# Reading a nanobody interface on a LexA family protein

The binder, a nanobody, covers a patch of a LexA family protein from Tepidiforma, where helices present aromatic and polar side chains beside a strand and its neighboring loops. Nothing here was made or tested: the structures and the effects on binding are all predictions.

Target sequence: MRPLVSDLELLRAIAAHIEEHGVPPTYRELAQRVGIRHVSVAFYGTCRLIDRGWVRMAWFARSRAIRITDAGRAALDSATPAEVTA

Starting nanobody: EVQLVESGGGLVQPGGSLRLSCTASGMTSDEYVIGWYRQAPGNQRELAATIMSFGLTIYADSVKGRFTISRDKNTVYLQMNSLKPEDTAVYYCHLFDLGGGPDEAQYWGQGTQVTVSS

Backbone model:
Amino acid sequence: MRPLVSDLELLRAIAAHIEEHGVPPTYRELAQRVGIRHVSVAFYGTCRLIDRGWVRMAWFARSRAIRITDAGRAALDSATPAEVTA
Amino acid sequence: EVQLVESGGGLVQPGGSLRLSCTASGMTSDEYVIGWYRQAPGNQRELAATIMSFGLTIYADSVKGRFTISRDKNTVYLQMNSLKPEDTAVYYCHLFDLGGGPDEAQYWGQGTQVTVSS
Repeated sequence: MRPLVSDLELLRAIAAHIEEHGVPPTYRELAQRVGIRHVSVAFYGTCRLIDRGWVRMAWFARSRAIRITDAGRAALDSATPAEVTA
Repeated sequence: EVQLVESGGGLVQPGGSLRLSCTASGMTSDEYVIGWYRQAPGNQRELAATIMSFGLTIYADSVKGRFTISRDKNTVYLQMNSLKPEDTAVYYCHLFDLGGGPDEAQYWGQGTQVTVSS
């Protein structure tokens, strides 16, 4: 299944939300930010980011458990801005 | 409030099988993700398998082909076949309730011990 939003786009959205609000997004906030209709699809996409090592889940957090890893920050730093097309 | 009731752990020999179950109640909507995480002594809790409300499944690479997650309404089963000593861990039922507005929350069961030893 090809995702509607790329892994890098999703990672950028998480980072942007943290920059704007000082806290990680909920999956609903993330879905809204990237135009995903179903929140569980945003959760699935985040699981892909976990598999890539770009984010992790703080299992002890009651909510807003997404955390960007050092590898995720490195991926953001090496990537082109969102307005740059392929 | 979400409640998770787990069962099915135990001691088995390598190559054996176990079936875990978890019954969930108290969800605020049909939009939730439920599955199993596991934690071996000295390690972080890690995903084993999860199933979404629309049926999509995710497995850790270490269990693919050996574990099968399935759902019957609000009860989730983890069939664990071809068990190895490295599968020894406490297995936690885990639920994300994704339908509750800005206050999404995750919930954990009490955990059930699975021990694979000769």

Numbering runs sequentially along each chain, without an antibody scheme. Each design is compared with the parent sequence, the best so far.

## CDR3 and CDR1

What does L98F/D103N do in CDR3?

Result: The pair is computed to be favorable and enters the parent sequence. F98 keeps leucine's contacts with target Y27, R28, V39 and S40, and its ring also reaches F43. Position 103 has no lasting contact either way, so the ring is the likelier, though unproven, cause.

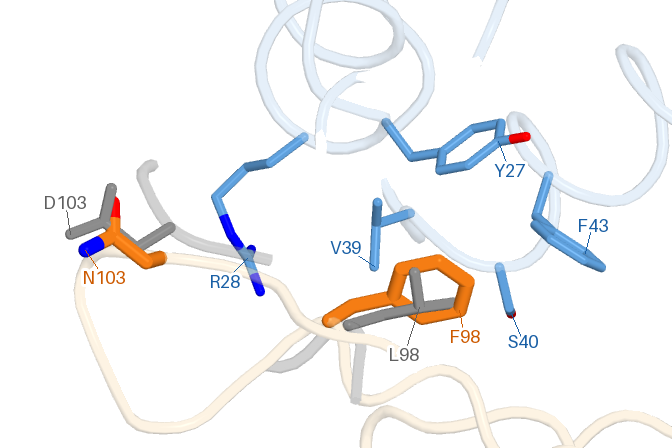
L98F/D103N near target Y27, V39 and F43, with old side chains gray, new ones orange and target residues blue. The close-ups each come from a single predicted structure, whose polar contacts are dashed; the description keeps to bonds found in a majority of the models.

Does E31D matter in CDR1?

Result: It is computed to be neutral and is not kept. The shorter acid retains the salt bridge to target R28 and gives up contact with V39, apparently at little cost.

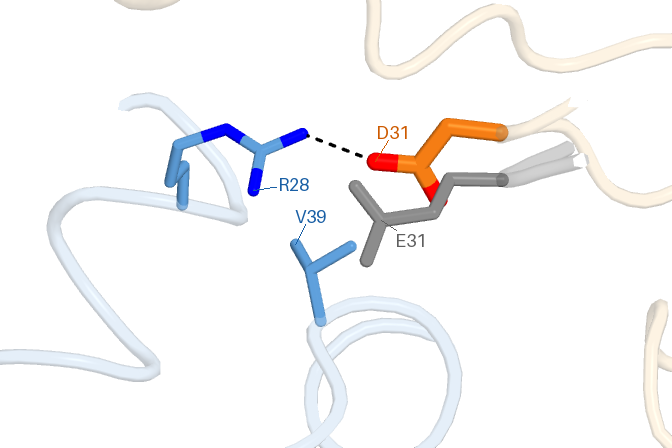
E31D beside target R28 and V39.

What happens with Q106A in CDR3?

Result: The substitution is computed to be unfavorable. Glutamine's side chain hydrogen-bonds to the backbone of target A61, while its main chain pairs with R62. Alanine cannot make the side-chain bond, and the binder can no longer be placed reliably.

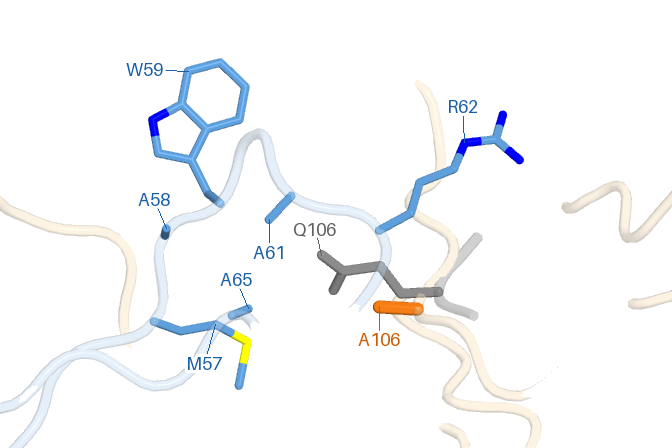
Q106A with target W59, A61 and R62.

How does G99L fare in the same loop?

Result: It is computed to be unfavorable. Glycine only grazes target R28, and the leucine design has no dependable pose. The loop may need glycine's flexibility or small size.

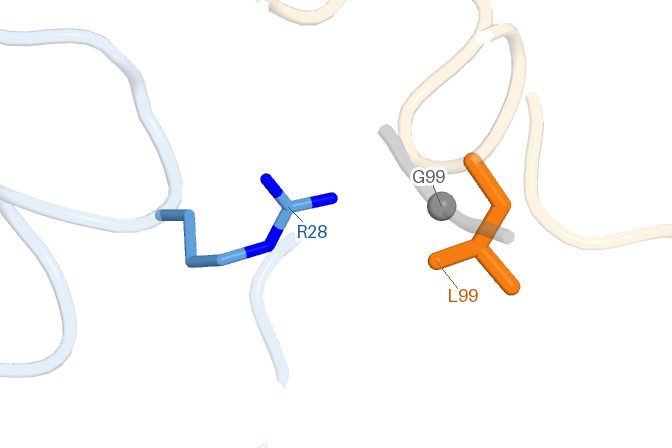
G99L beside target R28.

And Q106E?

Result: Glutamate is computed to be unfavorable here. The bonds to target A61 and R62 disappear, the binder shifts toward Y44, and its framework residues R45 and W108 lose contact with target W59. Glutamate has glutamine's shape but cannot donate a hydrogen bond to a backbone carbonyl, a plausible explanation.

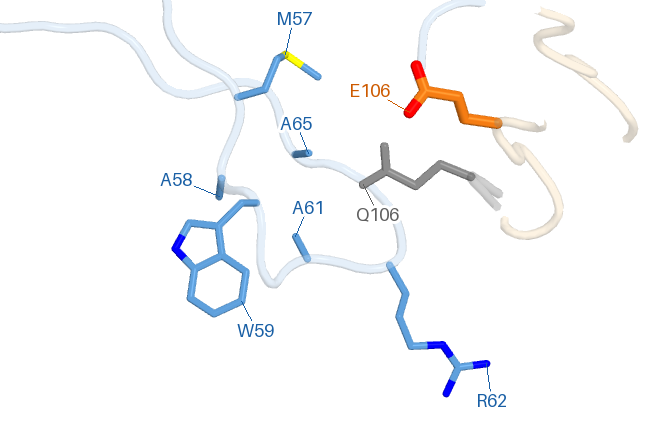
Q106E with target W59, A61 and R62.

What follows from E104S in CDR3?

Result: The change is computed to be strongly unfavorable. Glutamate lies against target T26 and Y27 and hydrogen-bonds to the Y27 backbone. With serine the pose is uncertain, perhaps because it is too short to reach.

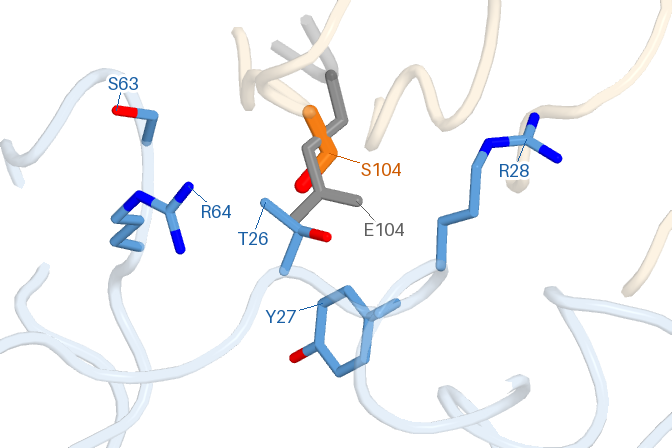
E104S among target T26, Y27 and R28.

What about G100Y, also in CDR3?

Result: This design is computed to be strongly favorable and becomes the parent sequence. Glycine has no lasting contact and tyrosine merely brushes target R28, so direct contact explains little. The benefit may be indirect: binder E104 trades packing against target Y27 for contact with S63 and a bond to the R64 backbone, while binder W108 reaches target M57.

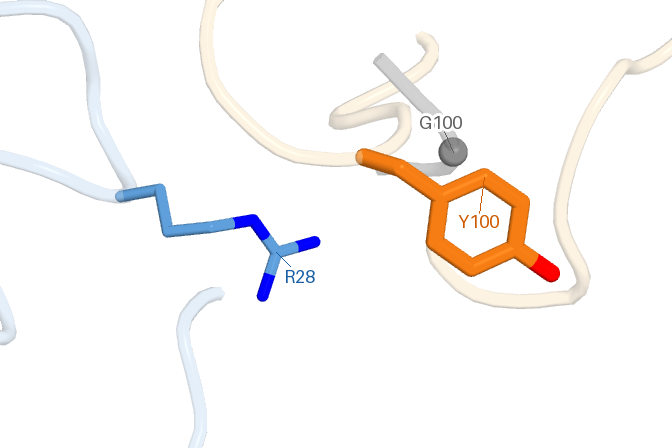
G100Y near target R28, with the old binder laid onto the new pose.

## CDR2 and the helical face

How does M52D/F98L, spanning CDR2 and CDR3, compare?

Result: Together they are computed to be strongly unfavorable. D52 contacts target Y44 but loses methionine's contact with S40. L98 lacks the ring's contacts with target Y27 and F43, and binder E104 lets go of target S63 and R64. This design alone cannot apportion the loss.

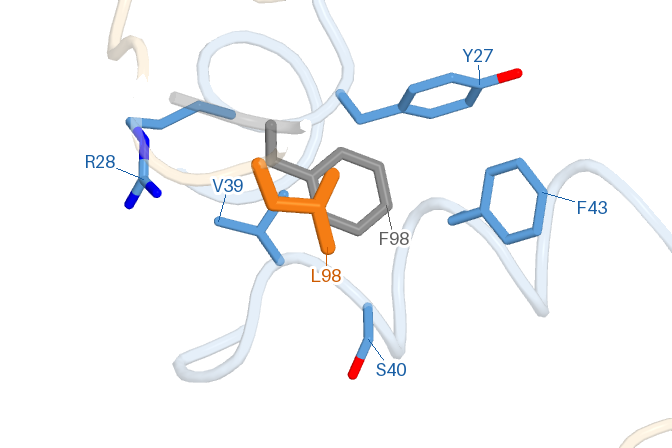
F98L with target Y27, V39 and F43.

What does M52D do by itself?

Result: Alone, it is computed to be strongly favorable and joins the parent sequence. Aspartate adds a hydrogen bond to target S40, a good partner for a short carboxylate, and a main-chain bond to Y44. Binder V33 and T50 also settle against target Y44, and binder F54 against H38. The previous design differs only by F98L, which therefore accounts for its loss.

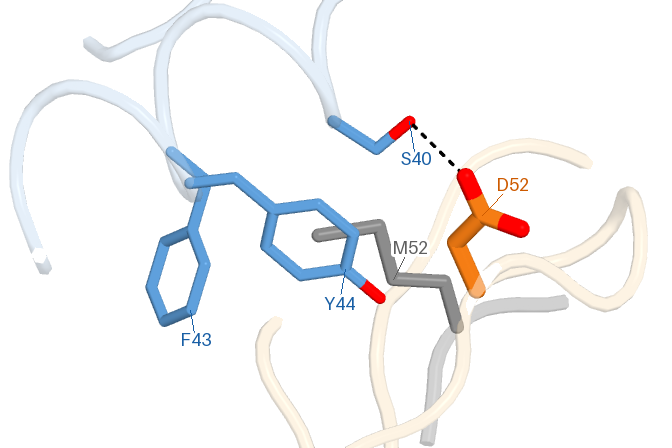
M52D with target S40, F43 and Y44.

Does I58Y/Y107L change the picture?

Result: The computed effect is neutral, and the parent sequence stands. In CDR2, Y58 keeps isoleucine's contacts with target Y44 and C47, reaches R48 and hydrogen-bonds to target D51. In CDR3, L107 loses tyrosine's hydrogen bond and most of its contact with target R62. Gain and loss may cancel.

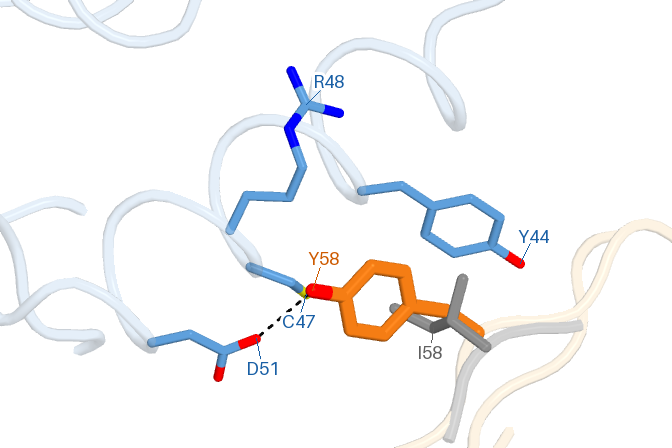
I58Y with target Y44, C47, R48 and D51.

## The helices and the loop beside the strand

What is the effect of F98M?

Result: Methionine is computed to be strongly unfavorable. It touches the same target residues, Y27, V39, S40 and F43, but binder V33 and T50 lose target Y44, and binder E104 loses its bond to R64. A rigid ring may brace the interface better than a flexible chain.

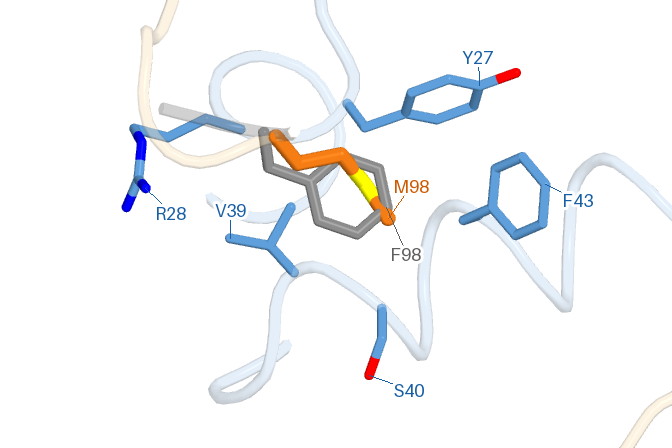
F98M with target Y27, V39, S40 and F43.

Where does F54K/Q106H lead?

Result: The combination is computed to be strongly unfavorable. K54 in CDR2 still touches target H38. Glutamine 106 by now bonds to the backbone of target A58, W59 and A61; histidine keeps the A61 bond and the R62 pairing but loses the others, despite added packing. Either substitution could be responsible.

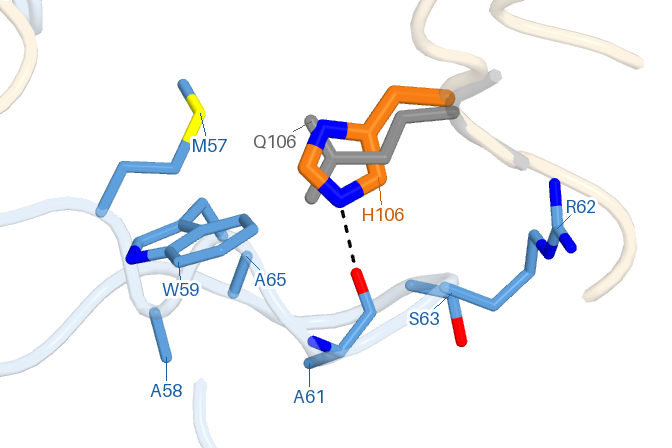
Q106H with target A58, W59, A61 and R62.

What happens with D52G?

Result: This substitution is computed to be unfavorable. The main-chain bond to target Y44 survives, but the hydrogen bond and packing with S40 vanish, suggesting that the aspartate side chain itself contributes.

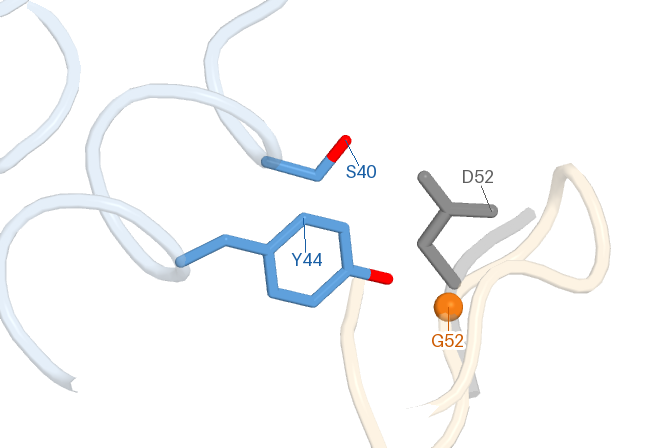
D52G beside target S40 and Y44.

And its neighbor, with I51P?

Result: Proline is computed to be strongly unfavorable. It gains a main-chain bond to target Y44, which isoleucine hardly contacts, but binder D52 loses its hold on S40 and Y44. Binder D61 also approaches the like-charged target D51. Proline's constrained backbone probably distorts CDR2.

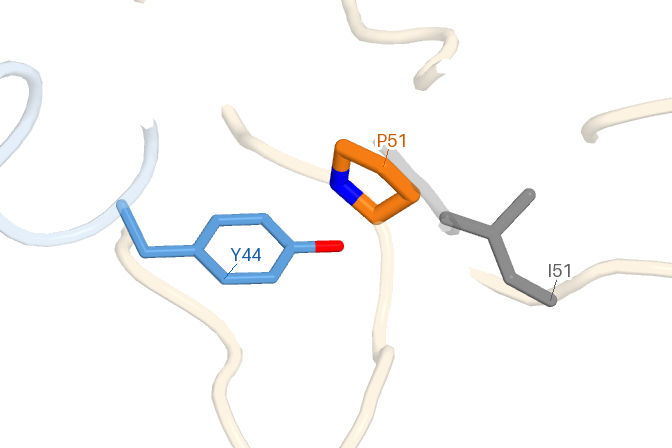
I51P beside target Y44.

How does F98Y/Q106I fare?

Result: The design is computed to be strongly unfavorable, with no trustworthy pose. Tyrosine adds a hydroxyl to a ring that sat in largely nonpolar surroundings, and isoleucine cannot make glutamine's side-chain bonds to the target backbone. Their effects cannot be separated.

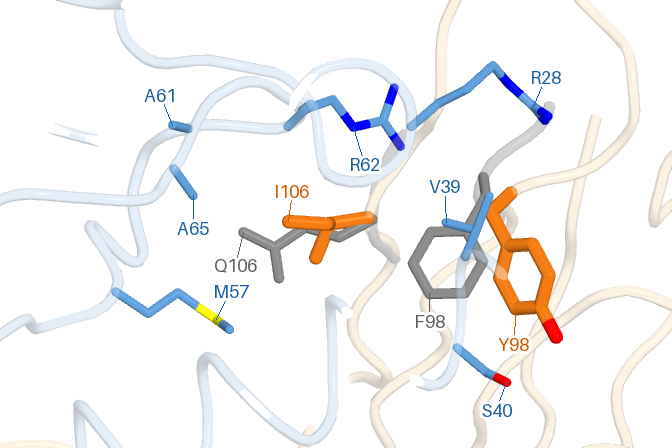
F98Y/Q106I with target V39, S40, A61 and R62.

Does L56Q matter in CDR2?

Result: It is computed to be neutral and is left out. Glutamine loses leucine's packing against target Y44 but keeps the main-chain bond, so this side chain seems to contribute little.

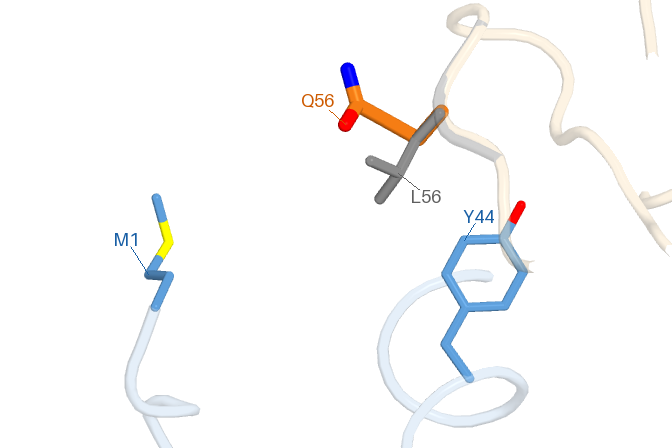
L56Q with target M1 and Y44.

What comes of E31D/F98L?

Result: The pair is computed to be strongly unfavorable. D31 loses the salt bridge to target R28 and the contact with V39, while L98 again misses Y27 and F43. Earlier comparisons point to F98L, though E31D may cost more in this setting.

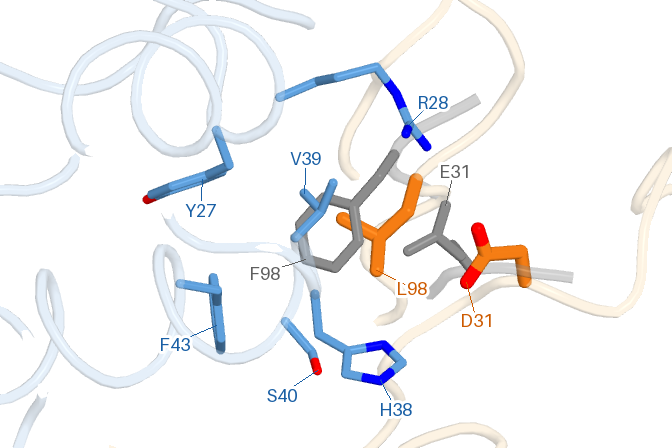
E31D/F98L with target Y27, R28, V39 and F43.

What about F96I/A105P, both in CDR3?

Result: These substitutions are computed to be unfavorable. I96 still meets target Y27 and F43, though with a smaller surface, and P105 only skims R62, where alanine rested. Neighboring contacts rearrange, and neither change can be singled out.

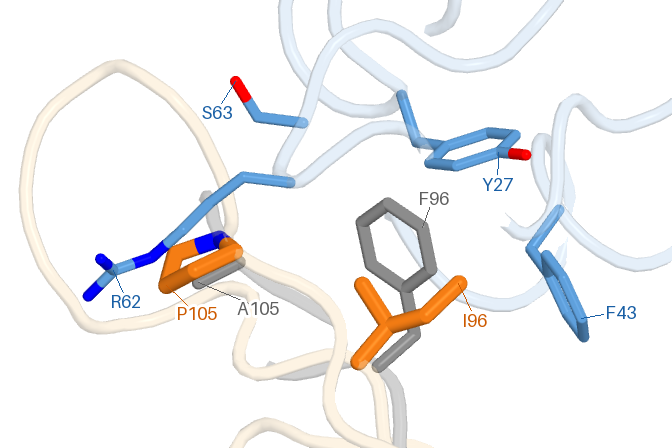
F96I/A105P with target Y27, F43, R62 and S63.

How does F54N/Q106L compare?

Result: It is computed to be strongly unfavorable. N54 loses contact with target H38. L106 keeps the main-chain pairing with target R62 but cannot bond to A58, W59 or A61. This fits a need for glutamine, though F54N may share the cost.

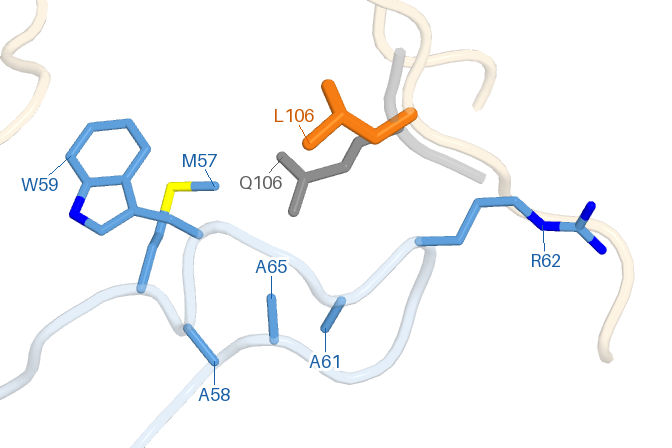
Q106L with target A58, W59, A61 and R62.

## The whole interface

The best design carries M52D/L98F/G100Y/D103N. It is computed to be much more favorable than the start, and its interface is predicted with confidence.

Final nanobody: EVQLVESGGGLVQPGGSLRLSCTASGMTSDEYVIGWYRQAPGNQRELAATIDSFGLTIYADSVKGRFTISRDKNTVYLQMNSLKPEDTAVYYCHLFDFGYGPNEAQYWGQGTQVTVSS

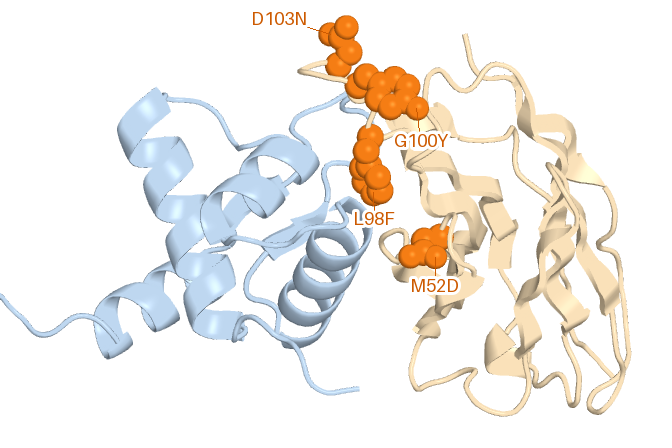
The final complex, with the target pale blue, the binder pale orange and side chains differing from the start as orange spheres.

On the helical face, the predictions favor phenylalanine at binder position 98, against target Y27, V39, S40 and F43, with binder F96 alongside. They favor aspartate at binder position 52 to hydrogen-bond with target S40, and an acid at 31 facing target R28, while binder V33, T50 and I58 cover target Y44.

Along the target's loops, they favor side chains that can bond to exposed backbone: binder E104 for target Y27 and R64, and binder Q106 for target A58, W59 and A61. Framework R45 and W108 cover target W59. Tyrosine is preferred to glycine at binder position 100, probably for its influence on CDR3, while 56 tolerates a polar side chain.

The predictions argue against leucine or methionine at binder position 98, leucine at 99, proline at 51, shortening D52 or E104, and replacing Q106, whose every tested replacement appears in an unfavorable design.